Designing a minibinder against a PhnB-like domain-containing protein

Sequence of the target, a PhnB-like domain-containing protein: MGKLTPYLSTEDARSQAAFYVEALGGEILSVMTHEQLMGAQHQYKDKVMHLSMVVAGGNAIFMSDSFEPFTRGPGLSLSIAYNTEDEATEAFAKLAVGGHVKYPIAQQPFGMFFGELVDQYGVTWMITAEPVVG

Starting binder: SNEEDERKIEELKELVFELLRKMRAIYREARRKVKDPERLQMANNLYLIVSHSLIEMVRSANGDNVDLFREIAKYYFERFKEKMAAIQ

Nothing here was measured: every structure and every effect on binding is a model's prediction.

What does Leu48Ile do in the binder's second helix, where the leucine grazes target Phe62?

Prediction: The change is neutral, so the parent sequence, meaning the best design so far, stays. Ile48 makes no lasting contact, suggesting that the light touch contributes little.

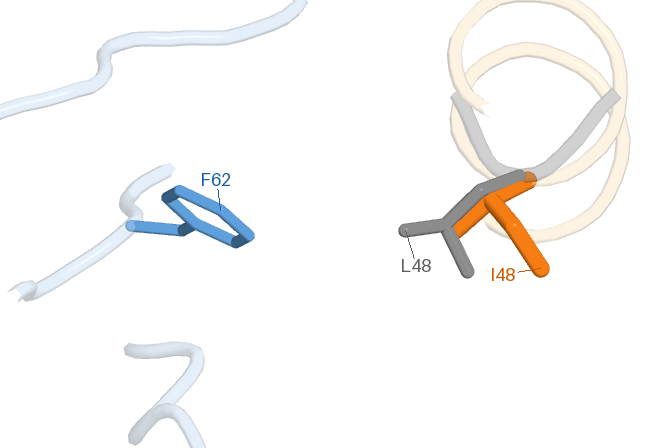
Leu48Ile beside target Phe62, with the old side chain gray, the new one orange and the target blue. Dashes in these pictures mark polar contacts in a single prediction; the text follows the consensus of the predictions, so the two can differ.

Binder Ser53, in the same helix, brushes target His34, Met49 and Phe67. How does Ser53Thr fare?

Prediction: It is neutral and is set aside. Threonine, with its extra methyl group, rests against target Met49 and Phe67, but apparently adds too little to matter.

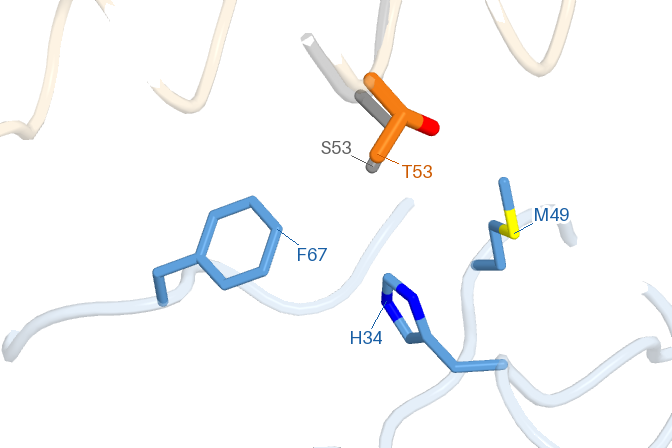
Ser53Thr with target His34, Met49 and Phe67.

In the third helix, binder Tyr75 hydrogen-bonds to the backbone of target Met38 and Gly39 and lies against Gly39. What follows from Tyr75Met?

Prediction: The effect is neutral. Methionine loses those bonds and only skims target His42, so the tyrosine's contacts seem dispensable.

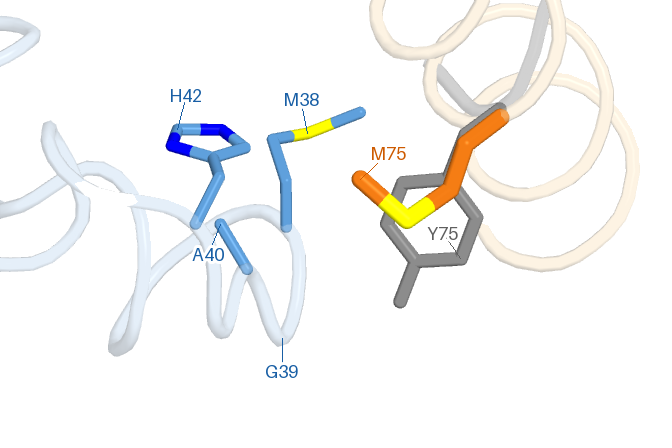
Tyr75Met with target Met38, Gly39, Ala40 and His42.

What about Tyr47His, at a second-helix position with no stable target contact?

Prediction: This variant is beneficial and becomes the parent sequence. His47 does not engage the target either, so contacts leave the gain unexplained.

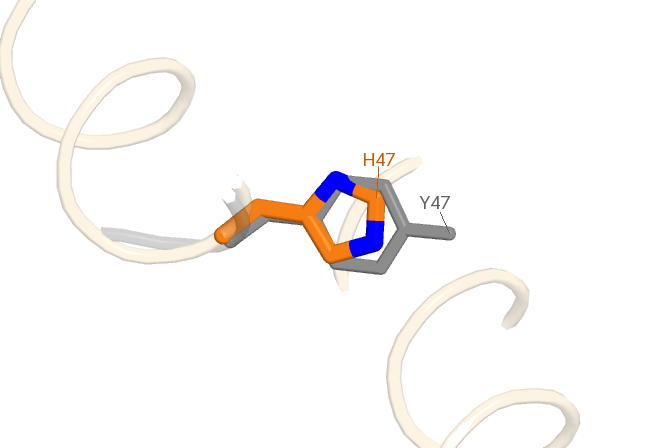
Tyr47His, with no target residue near enough to draw.

In the second helix, binder Ile49 nestles against target Leu37, Met49 and His50, while binder Ser60 meets target Glu68. What does Ile49Leu+Ser60Lys do?

Prediction: The pair is strongly deleterious and is dropped. Lys60 still meets Glu68, but Leu49 loses target Met49, as does binder Tyr76, and binder His52 leaves target Tyr7. New contacts from binder Ser53 to target Phe67 and binder Glu56 to target Ser66 do not compensate. Leucine's different branching may disturb the packing, though neither change is tested alone.

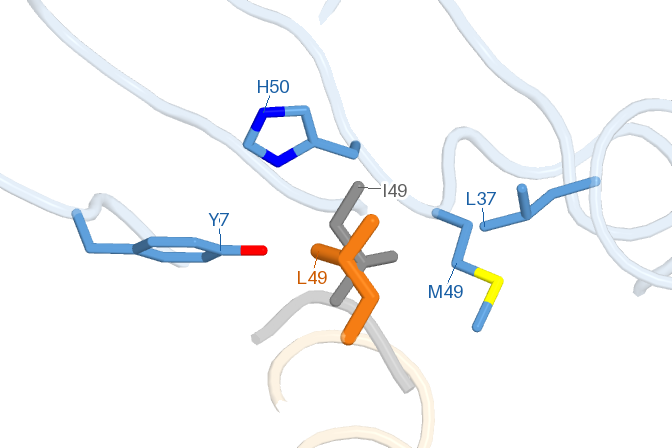
Ile49Leu with target Tyr7, Leu37, Met49 and His50.

Binder Phe69, in the third helix, lies against target Tyr44 and Phe67. How does Phe69Ile compare?

Prediction: It is deleterious. Ile69 holds neither ring, and binder Glu56 also loses target Phe67. The smaller side chain is still hydrophobic, but probably cannot span these aromatic loop residues.

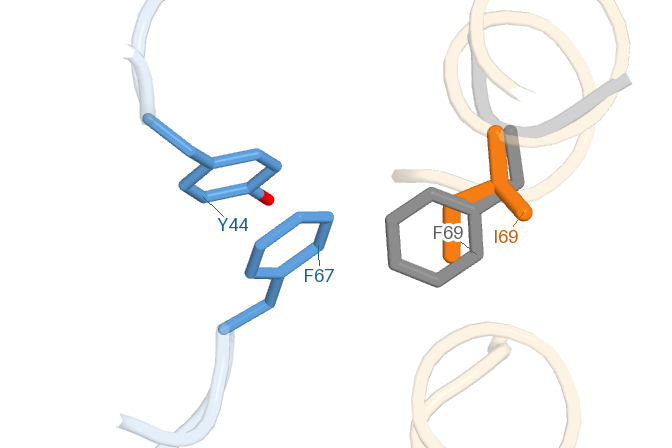
Phe69Ile with target Tyr44 and Phe67.

Near the end of the third helix, binder Ala85 has no lasting target contact. Does Ala85Lys matter?

Prediction: The change is neutral. Lysine finds no partner on the target, which probably explains why its charge makes no difference.

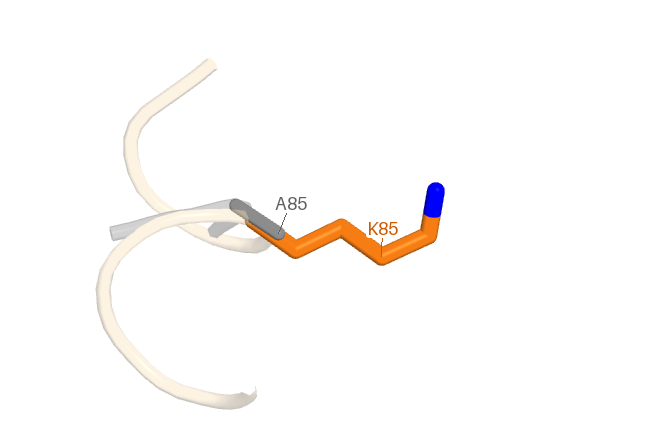
Ala85Lys, with no target residue in drawing range.

What happens with Tyr75Ala, which removes the binder side chain that bonds to the backbone of target Met38 and Gly39?

Prediction: The variant is neutral. Ala75 makes no stable contact, and binder Arg79 and Lys83 also lose their bonds to the backbone of target Met38 and Leu37. Such bonds may earn little because water can replace them.

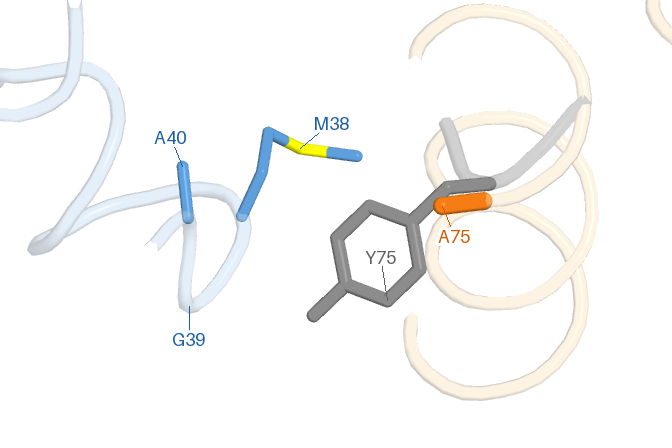
Tyr75Ala with target Met38, Gly39 and Ala40.

Neither Ala30 in the binder's first helix nor Asn44 in its second engages the target. What comes of Ala30Thr+Asn44Asp?

Prediction: Together they are neutral, and neither is kept. Both new residues also lack steady contacts, consistent with the unchanged outcome.

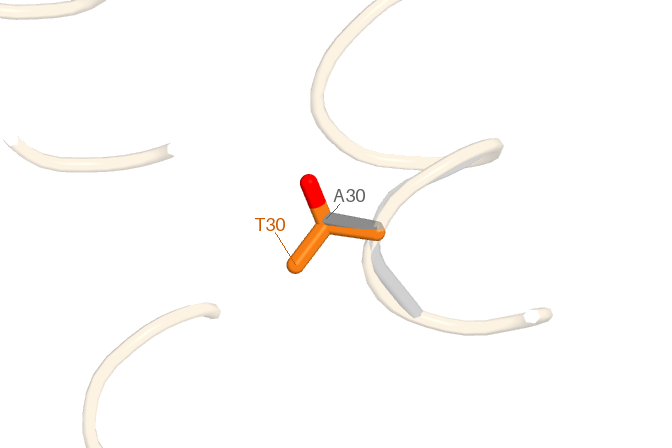
Ala30Thr, with no target residue close enough to show.

Binder His52, in the second helix, leans on Tyr7 in a target strand. What is the effect of His52Tyr?

Prediction: This change is deleterious. Tyr52 still leans on Tyr7, so no lost contact accounts for it. The larger, less polar ring may fit this spot less well.

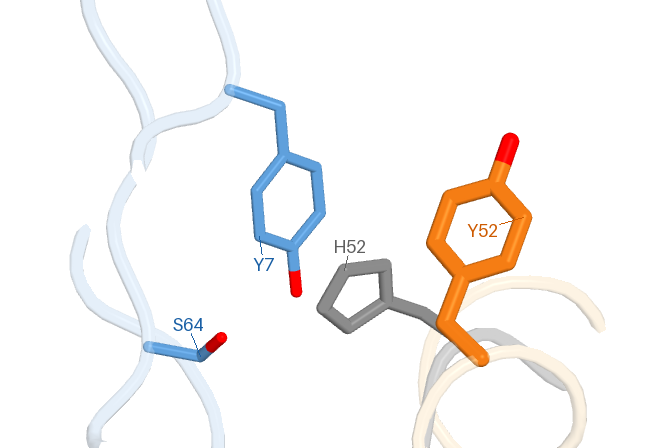
His52Tyr with target Tyr7 and Ser64.

How does Phe17Glu+Ala30Val fare, at first-helix positions that make no steady target contact?

Prediction: The pair is beneficial and joins His47 in the parent sequence. Neither new residue engages the target. An effect on the binder's own fold is possible, but the credit cannot be divided between the changes.

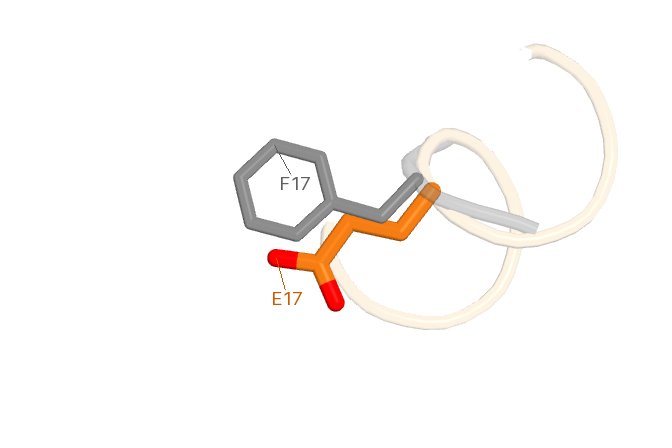
Phe17Glu, with no target residue near enough to draw.

Tyr75Glu puts an acid where the binder's ring rests on target Gly39 and bonds to the backbone there and at Met38. What results?

Prediction: The outcome is neutral. Glu75 only grazes target Gly39 and Ala40. With methionine, alanine and glutamate all tolerated, this position seems to ask little of its side chain.

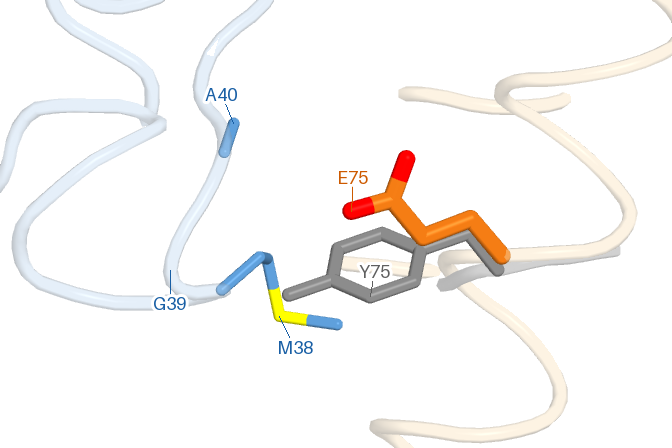
Tyr75Glu with target Met38, Gly39 and Ala40.

Binder Ile72, in the third helix, sits against His42 and Tyr44 in a target loop. What does Ile72Gln do?

Prediction: It is deleterious. Gln72 keeps His42 but loses Tyr44. Binder Leu68 shifts from target Gln43 to His42, binder Lys83 loses target Met38, and binder Ser60 gains target Phe67. A polar amide is probably a poor substitute for hydrocarbon against the tyrosine ring.

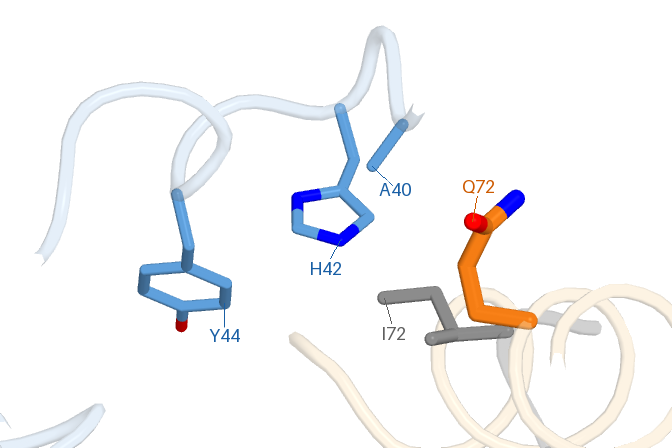
Ile72Gln with target Ala40, His42 and Tyr44.

Further along that helix, binder Arg79 lies against target Met38 and bonds to its backbone. How does Arg79Lys compare?

Prediction: The swap is neutral. Lys79 keeps the packing without the hydrogen bond, again suggesting that this bond is expendable.

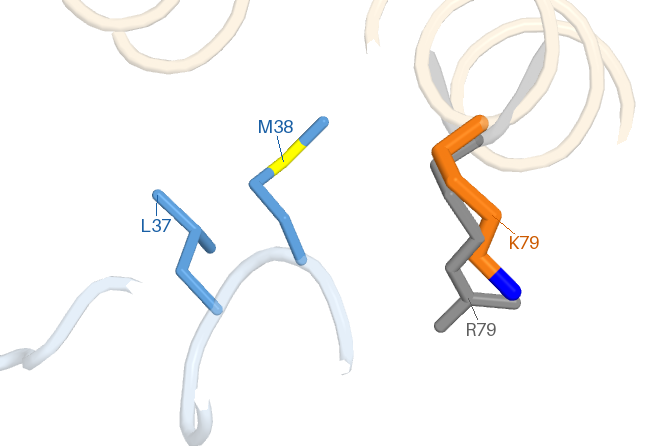
Arg79Lys with target Leu37 and Met38.

And Arg39Lys, in the binder's second helix, where the arginine has no stable target contact?

Prediction: This variant is neutral. Lysine preserves the charge and likewise stays off the target, so little would be expected to change.

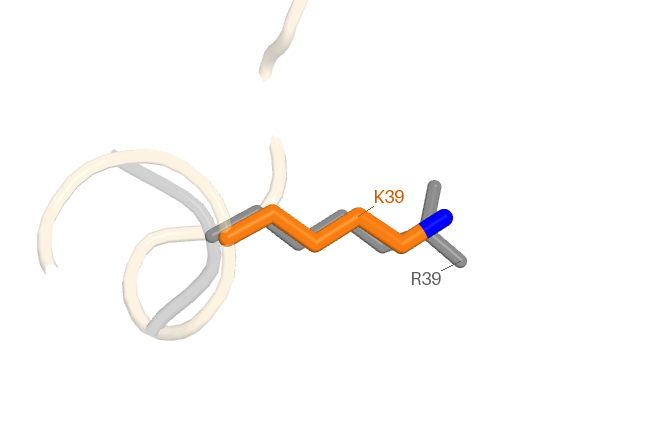
Arg39Lys, with no target residue in drawing range.

Binder Ile9, in the first helix, makes no lasting target contact, whereas binder His52 rests on target Tyr7. What does Ile9Lys+His52Arg bring?

Prediction: The combination is neutral and is not kept. Arg52 retains the packing and adds a hydrogen bond to Tyr7. Flexible, polar arginine may adapt where rigid tyrosine cannot, although Ile9Lys could mask its individual effect.

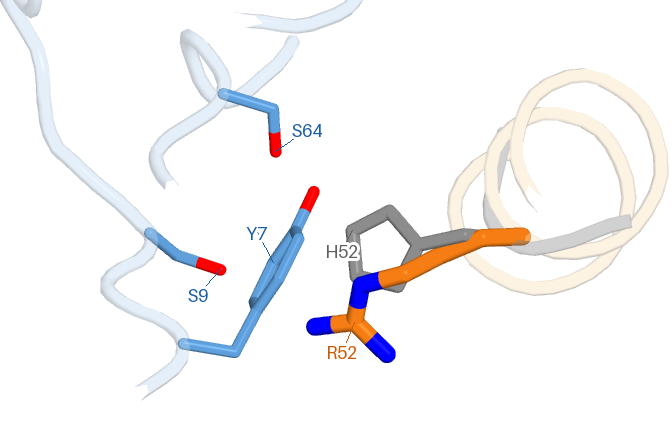
His52Arg with target Tyr7, Ser9 and Ser64.

Binder Glu56, in the second helix, lies along target Phe67. What happens when Glu56Lys reverses its charge?

Prediction: The change is strongly deleterious. Lys56 keeps Phe67 and even bonds to target Ser64 and the backbone of target Asp65, while binder Arg79 loses its packing against target Met38. These contacts hardly explain so large a penalty; the negative charge may matter to the binder's fold or its placement.

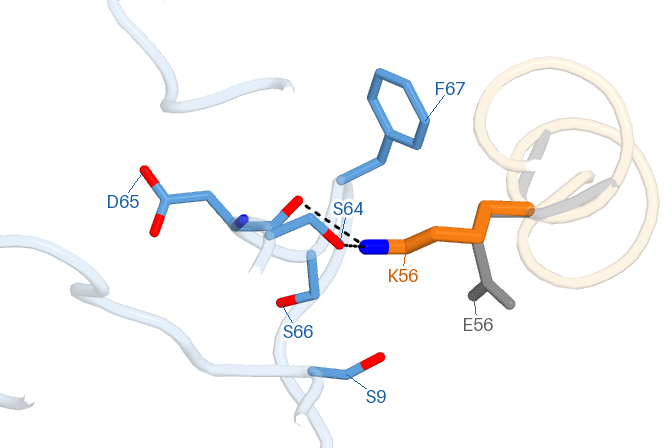
Glu56Lys with target Ser9, Ser64, Asp65, Ser66 and Phe67.

Binder Ser60 now skims target Phe67 and Glu68, and third-helix Lys83 touches target Met38 and bonds to the backbone of target Leu37. What does Ser60His+Lys83Phe do?

Prediction: The pair is deleterious. His60 bonds to target Ser66 and rests on Glu68, while Phe83 keeps Met38 but loses the backbone bond. That bond also disappears harmlessly with Tyr75Ala, so bulk at binder position 60 is a suspect, but either change could be responsible.

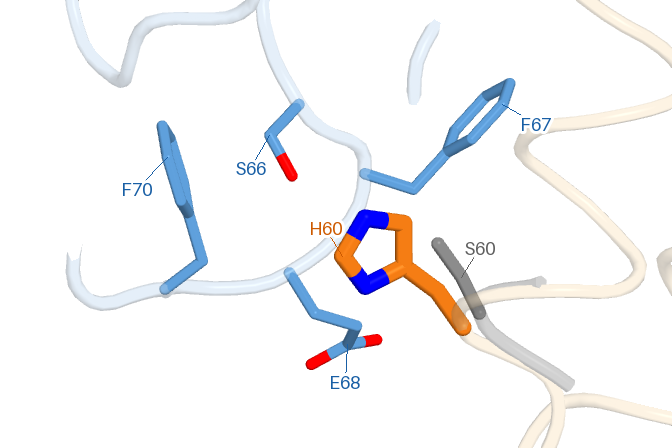
Ser60His with target Ser66, Phe67, Glu68 and Phe70.

What is the effect of Ile55Lys, at a second-helix position with no steady target contact?

Prediction: It is beneficial and enters the parent sequence. Lys55 makes no stable contact itself, but binder Leu48 now reaches target Tyr7 and binder His52 bonds to target Ser64. The gain may be indirect, through a small shift in how the helix sits on the target's strands.

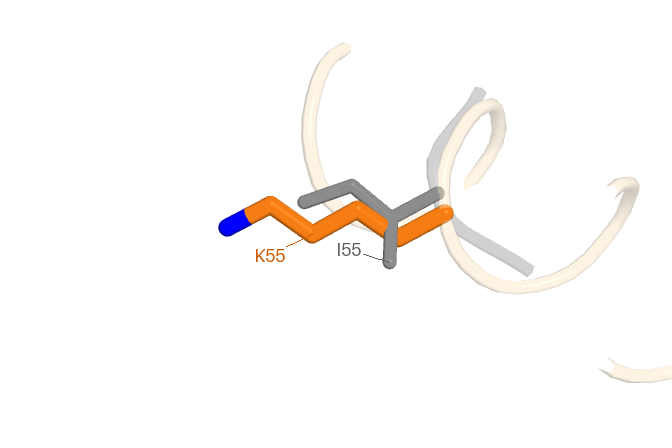
Ile55Lys, with no target residue close enough to show.

The best variant overall carries Phe17Glu+Ala30Val+Tyr47His+Ile55Lys, a set predicted to be strongly beneficial relative to the start. Its sequence is: SNEEDERKIEELKELVEELLRKMRAIYREVRRKVKDPERLQMANNLHLIVSHSLKEMVRSANGDNVDLFREIAKYYFERFKEKMAAIQ

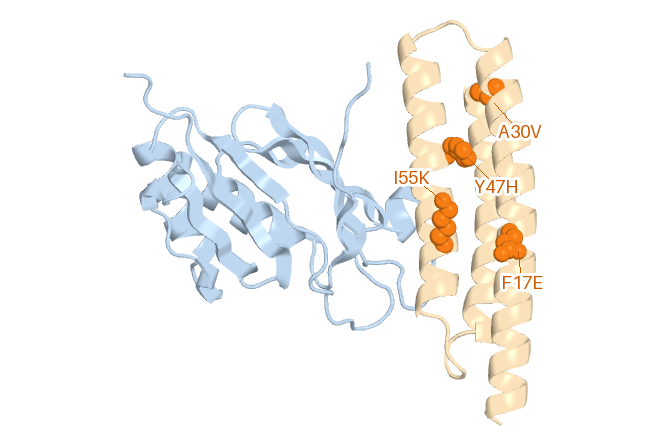
The final complex, with the target pale blue, the binder pale orange and side chains that differ from the start as orange spheres.

What does this target want from a binder? The predictions favor hydrophobic packing from the binder's second and third helices. The clearest cases are an aromatic ring at position 69, against target Tyr44 and Phe67, and a nonpolar side chain at 72, against target His42 and Tyr44. They also favor glutamate over lysine at 56 and histidine, or perhaps arginine, at 52 beside target Tyr7. Isoleucine at 49 and a small residue at 60 look worth keeping, though that evidence comes from paired changes.

The confidently modelled final interface also has binder Tyr76 bonding to target His34 and His42, binder Val50 against target Met38, and binder Met57 against target Phe67, none of which is varied. Binder position 75 is permissive, and 79 accepts lysine.

The predictions argue against isoleucine at 69, glutamine at 72, tyrosine at 52 and lysine at 56, and against assuming that an added hydrogen bond helps. They favor preserving the packed interface while varying positions outside direct contact, where all the retained changes lie.